Engineer: The target is a DUF1492 domain-containing protein from Eubacteriales, possibly a single domain of it: MTDKELSQQAKDYFAQIRKTDRLIQRLKGTVATLRSGLTSQSYELKPDKVQSSGAKNPLESTMIKILDLERQITARIDELATMRNDTFSMIKNVPDLDQQNILIGRYIQLKEWDDIAAELSFSPKWVLKLHGKALLEFYKGNQEFFEKRLKATCEG

The starting binder is a 126-residue nanobody: DVQLVESGGGLVQAGGSLRVSCAASGRTFSLLAMGWFRQAPGKEREFVAAIIWSTGSTYYADSVKGRFTISRDSAKNTVYLQMNSLKPEDTAVYYCAAINRRRPPPSSLIDLVDYWGQGTQVTVSS

Backbone model:
Amino acid sequence: MTDKELSQQAKDYFAQIRKTDRLIQRLKGTVATLRSGLTSQSYELKPDKVQSSGAKNPLESTMIKILDLERQITARIDELATMRNDTFSMIKNVPDLDQQNILIGRYIQLKEWDDIAAELSFSPKWVLKLHGKALLEFYKGNQEFFEKRLKATCEG
Amino acid sequence: DVQLVESGGGLVQAGGSLRVSCAASGRTFSLLAMGWFRQAPGKEREFVAAIIWSTGSTYYADSVKGRFTISRDSAKNTVYLQMNSLKPEDTAVYYCAAINRRRPPPSSLIDLVDYWGQGTQVTVSS
């Protein structure tokens, strides 16, 4: 495999961390919208004892939706915590400390590139260049893991 | 395999305050949420408040908003319901409830509850 292909394996591994975080944020946003609707719905539903069909009140039906979303959020938070613990251990196998700090900032602390650059006193351009090198060294430092992952994908 | 033990109920005058608590034991890592329902004599059990275990988000029935506060102590696996400005209409048996995070939700809140406590009586005199 070429260095570009090895780096892509590391990039795909890290992408799942950020995708999981994005999904958590989107689900939290949906919960926030539904919670706002509970407040508006209580006010808009004047004290009238008549409710039509299905769910006996709008609070109950909305609460069930929220609880299902909260279950999904909880599952994704647990998944993210496991991935971050495993990933933090694997980042330690990268020999260069600047590269480690970039990977930690991006994938453990979930920071944006400009914030990482400011914290490390690097230019944003230099951070991105070091990140490219860090992906390759991450694969090389964890080669047995990535080889097992490739075998599981081909057989599965 | 979660056990819930309530405490803190009692008699209080209208306008007074009371705090009930519920300690969870057993397989508490599986919990999604804990909360409180209440049942007045001759009435159906009704939702009061809930807290999501992982996020701390809270939810209240309209009848108690602004007067009741649900909170948790994760280290003790305990939830609390602080009840202020109590009214005679708040008189009920208060049940601790817990929801397993792995179970798909059913069509009603009361059917959603996986674990119930024994209940604690709260009586508000006029």

Where does it sit?

Analyst: On a helical surface, where the target's hydrophobic Met63, Ile64 and Ile66 lie among charged residues, including Arg35, Glu60, Glu70, Arg71 and Asp78. Numbering is sequential along each chain, with no antibody scheme. All structures and effects on binding here are computed predictions, not measurements.

Engineer: The binder's Pro105, in CDR3, has no stable contact with the target. Estimate whether P105V improves, impairs or maintains binding.

Analyst: It likely maintains it. Valine makes no lasting contact either, and the starting design remains the incumbent, the best so far.

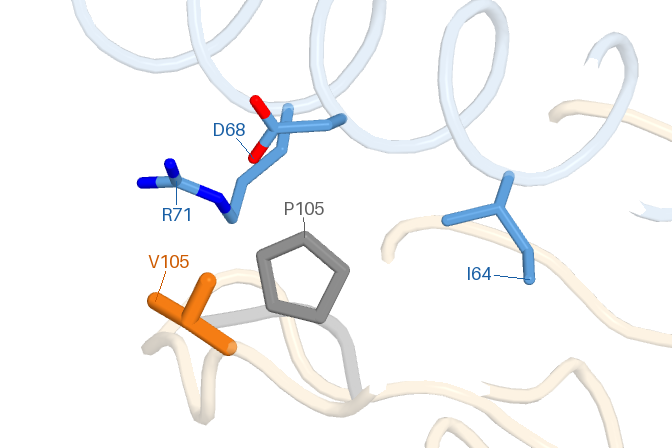
P105V near target Ile64, Asp68 and Arg71, with the old side chain gray, the new one orange and target residues blue. Here and below, any dashes link polar atoms that lie close in one sampled model; the discussion ignores those that don't recur across predictions.

Engineer: Ile52 in CDR2 rests against target Glu70. Is the binder improved by I52R?

Analyst: It appears not; predicted binding worsens sharply. The variant cannot be placed reliably on the target. Arginine could complement glutamate, but it may be too long or too polar for this spot.

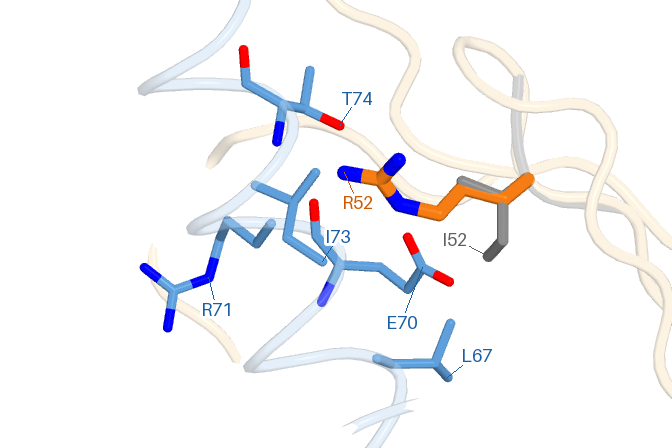
I52R overlaid on the earlier pose, with target Leu67, Glu70, Arg71, Ile73 and Thr74.

Engineer: Is I52R combined with P105L, at the proline that lacks a stable contact, predicted to improve on the incumbent?

Analyst: No, it is a large step backward, again without a reliable pose. I52R does similar damage alone, and P105L evidently fails to rescue it.

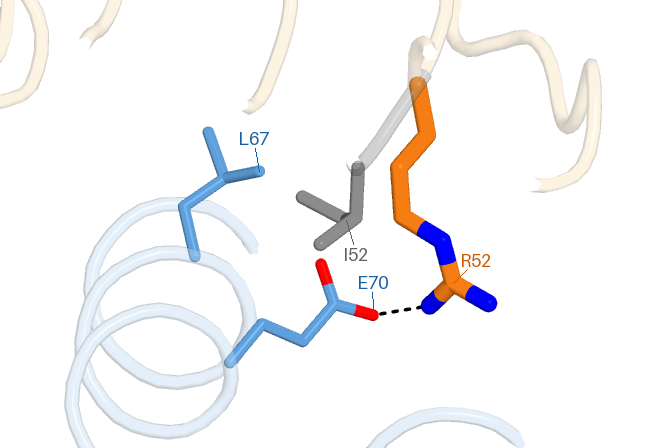
I52R with target Leu67 and Glu70.

Engineer: Ser57 in CDR2 hydrogen-bonds to target Arg35. Is the S57D variant expected to bind worse?

Analyst: No, better, and it becomes the incumbent. Aspartate lies against Arg35, and their opposite charges may outweigh both the lost hydrogen bond and repulsion from the target's nearby Glu70.

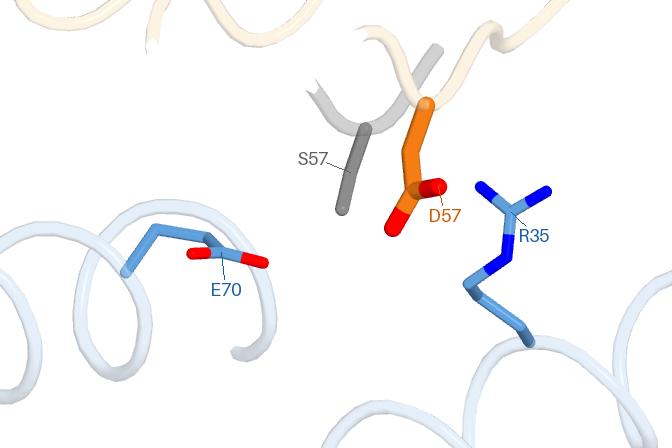
S57D with target Arg35 and Glu70.

Engineer: Leu112 in CDR3 grazes target Ile64 and Leu67. Would L112I be worth keeping?

Analyst: Not especially; modelled binding barely changes, so leucine stays. Isoleucine settles against Leu67, but exchanging such similar hydrophobic side chains seems to add little.

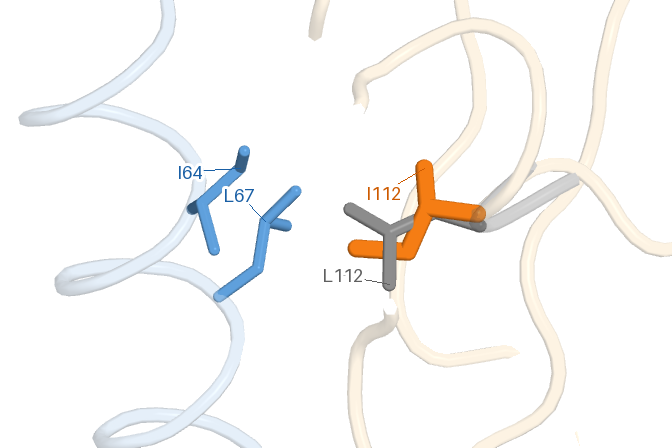
L112I with target Ile64 and Leu67.

Engineer: In this incumbent, the binder's Pro105 leans on target Asp68, and its Pro106 brushes target Ile64. Is the variant with P105V and P106A predicted to bind more strongly?

Analyst: Yes, it appears to, and both mutations carry forward. Val105 has no stable contact and Ala106 still only brushes Ile64, so contacts don't explain the gain. Removing two prolines may let CDR3 relax. P105V was neutral on the starting design, but P106A is untested alone, so the credit belongs to the pair.

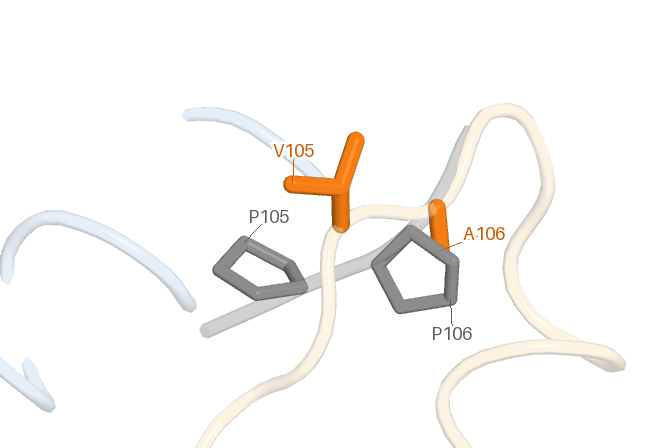
P105V and P106A, with the old binder overlaid on the new pose and no target residue close enough to draw.

Engineer: Leu32 in CDR1 touches target Leu67, Glu70 and Arg71. What is your estimate for L32V?

Analyst: It likely impairs binding. Valine keeps Glu70 and Arg71 but loses Leu67, probably because it is too short to reach that hydrophobic partner. Added packing between binder Arg101 and target Asp78 doesn't compensate.

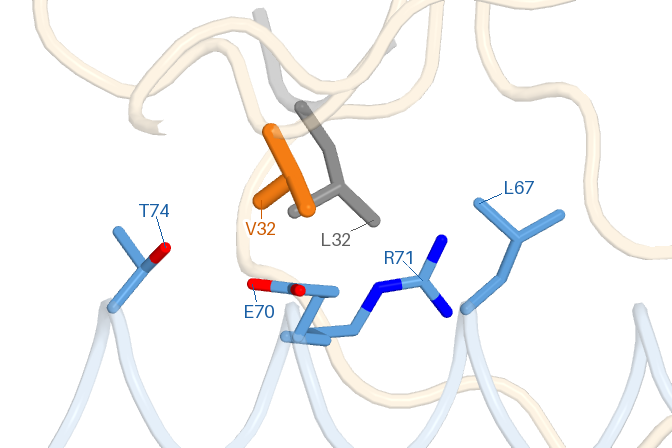
L32V with target Leu67, Glu70, Arg71 and Thr74.

Engineer: In CDR3, Arg101 touches target Thr74 and forms a salt bridge with Asp78. The binder's Leu109 lies against target Glu60 and Met63, with a backbone hydrogen bond to Glu60. Do R101E and L109W together improve the binder?

Analyst: It appears not; computed binding is far worse. Glu101 has no lasting contact, plausibly because Asp78 repels it. Trp109 touches Glu60, Met63 and Leu67 but lacks the hydrogen bond. Either mutation, or both, could be responsible.

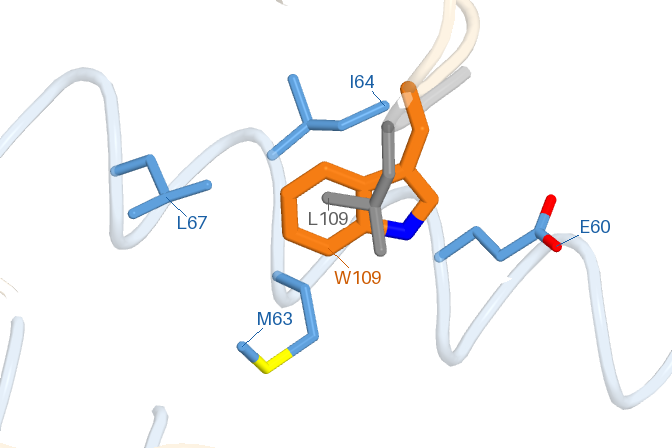
L109W with target Glu60, Met63, Ile64 and Leu67.

Engineer: Is L109Y alone, replacing that same leucine beside target Glu60 and Met63, predicted to be an improvement on the incumbent?

Analyst: No, a big step backward. No dependable pose emerges, so the new contacts are unknown. A bulky, rigid ring may fit poorly where leucine sits.

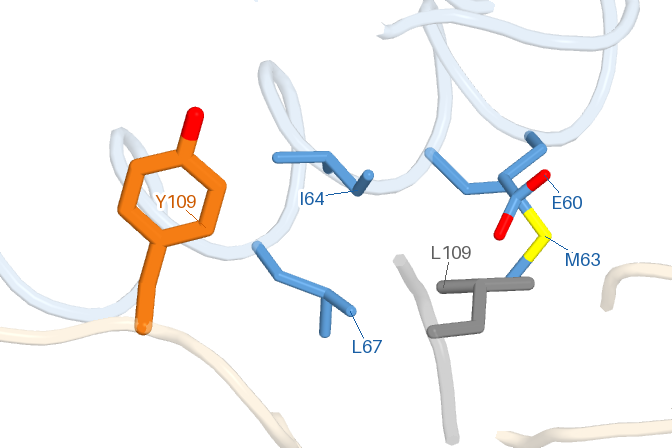
L109Y overlaid on the earlier pose, with target Glu60, Met63, Ile64 and Leu67.

Engineer: Ile99 in CDR3 just reaches target Leu67. Should we expect the I99L variant to bind worse?

Analyst: No, about equally. Leucine makes fuller contact with Leu67, but the difference is apparently too small to matter, and isoleucine stays.

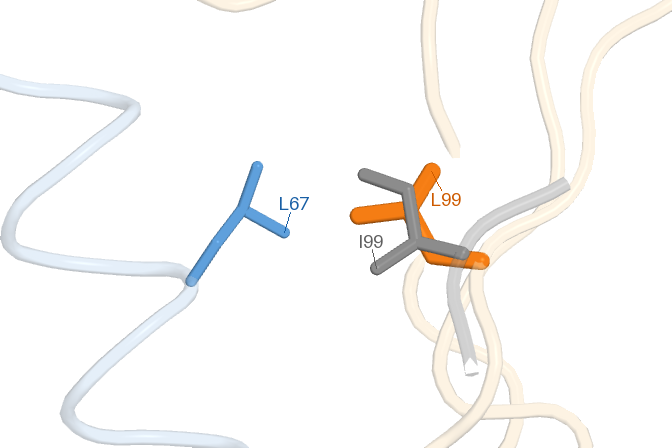
I99L with target Leu67.

Engineer: Binder Leu32 contacts target Leu67, Glu70 and Arg71. Arg103 in CDR3 lies against target Asp68 and Arg71, with a salt bridge to Asp68. Would L32F plus R103S be worth keeping?

Analyst: No, predicted binding declines steeply. Phe32 keeps the same partners, while Ser103 loses the bridge and only skims Arg71.

Contacts shift elsewhere too. Binder Ser54 and Tyr59 gain hydrogen bonds to target Thr74 and Glu70 respectively, and binder Asp57 meets Glu70. Binder Phe47, Tyr59 and Arg101 lose their respective contacts with target Leu59, Leu38 and Thr74. The larger ring may nudge the whole binder, though neither mutation is isolated.

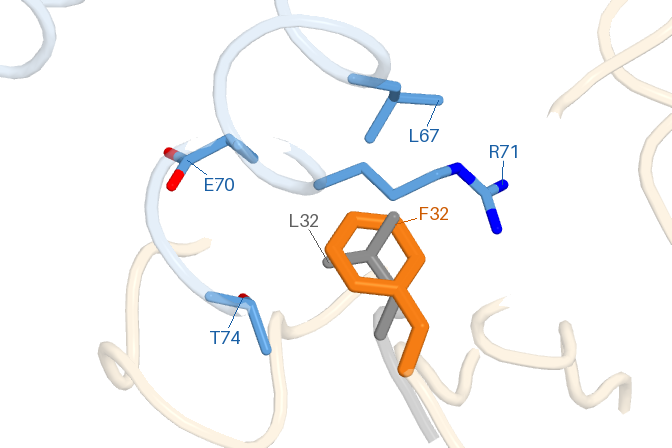
L32F with target Leu67, Glu70, Arg71 and Thr74.

Engineer: R103Q replaces only that arginine bridging to target Asp68. Is this variant predicted to bind more strongly?

Analyst: No, it appears comparable, and the incumbent stands. Glutamine also loses the bridge and only skims Arg71, so the bridge seems dispensable. That casts suspicion on L32F in the previous pair, although serine and glutamine need not behave alike.

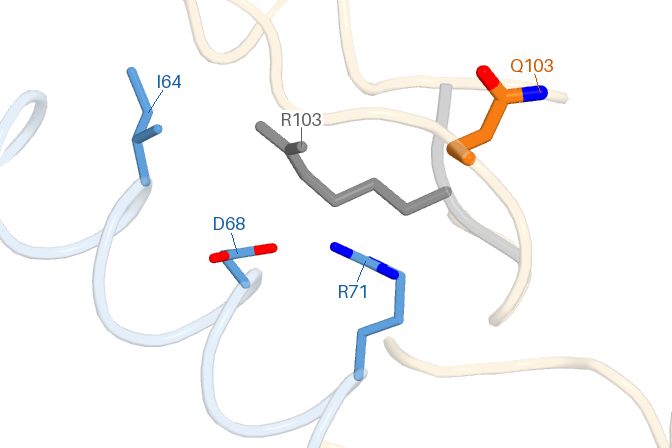
R103Q with target Ile64, Asp68 and Arg71.

Engineer: Thr55 in CDR2 lightly touches target Glu70, and Ala106 in CDR3 brushes target Ile64. Estimate the effect of T55K with A106L.

Analyst: The pair likely impairs binding. Lys55 lies against Glu70 and forms a salt bridge, while Leu106 has no stable contact. The contacts don't readily explain the loss, and neither mutation can be singled out.

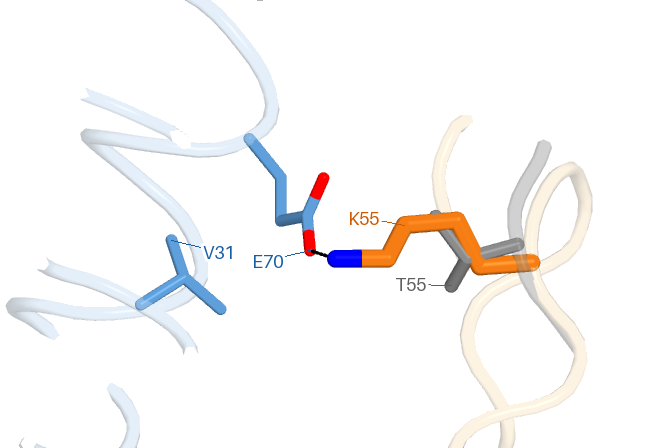
T55K with target Val31 and Glu70.

Engineer: L32K and L109K replace the binder's leucines that touch target Leu67 and Met63 respectively, each also beside a target glutamate. Is the binder improved?

Analyst: It appears not; modelled binding is far worse, with no trustworthy pose. Placing charges against hydrophobic surface probably costs more than the glutamates can repay, though each lysine's share is unknown.

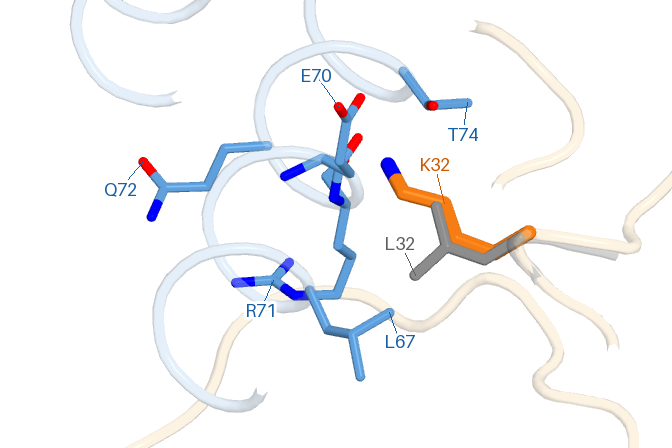
L32K overlaid on the earlier pose, with target Leu67, Glu70, Arg71, Gln72 and Thr74.

Engineer: In the incumbent, Ser54 of CDR2 makes only glancing contact with target Glu70. Is S54R predicted to be an improvement?

Analyst: Yes, an improvement, and it is kept. Arginine forms a salt bridge with Glu70 and rests against target Ile73, and binder Asp57 no longer has Glu70's like charge close by. These gains plausibly outweigh the arginine's proximity to the target's positive Lys28.

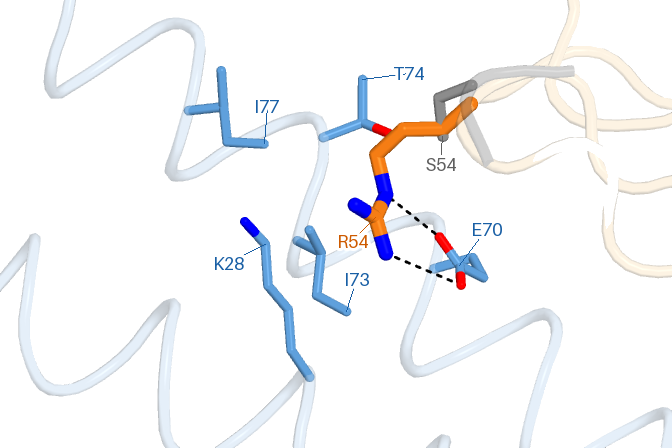
S54R with target Lys28, Glu70, Ile73, Thr74 and Ile77.

Engineer: Which design is best overall?

Analyst: The one carrying S54R, S57D, P105V and P106A: DVQLVESGGGLVQAGGSLRVSCAASGRTFSLLAMGWFRQAPGKEREFVAAIIWRTGDTYYADSVKGRFTISRDSAKNTVYLQMNSLKPEDTAVYYCAAINRRRPVASSLIDLVDYWGQGTQVTVSS

It is predicted to bind far better than the starting design, with moderate confidence in the modelled interface.

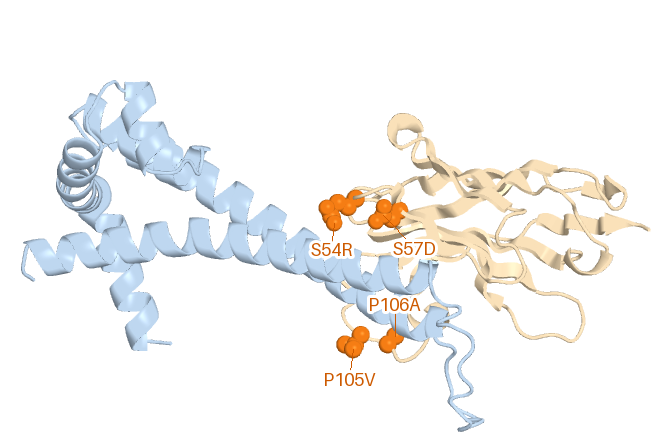
The final complex, with the target pale blue, the binder pale orange and the side chains that differ from the start as orange spheres.

Engineer: What does this target want from a binder?

Analyst: The predictions favor a hydrophobic center with closely fitted side chains. That means binder Leu32 against target Leu67, Glu70 and Arg71, binder Ile52 against target Glu70, and binder Leu109 against target Glu60 and Met63. The binder's framework Phe47 and CDR2 Tyr59 also cover Met63, though no variant tests them.

Around that center, they favor complementary charges: binder Asp57 by target Arg35, binder Arg54 by target Glu70, and probably binder Arg101 by target Asp78. In CDR3, valine and alanine together are preferred to the prolines at 105 and 106, positions 99 and 112 accept leucine or isoleucine, and 103 tolerates glutamine.

They argue against valine at binder position 32, arginine at 52 and tyrosine at 109. On weaker evidence from paired mutations, they also disfavor phenylalanine at 32, tryptophan at 109, lysine at either, and glutamate at 101. A new salt bridge is no guarantee, since the variant with Lys55 reaches Glu70 and still fares worse. The predictions favor meeting that glutamate with an arginine from position 54.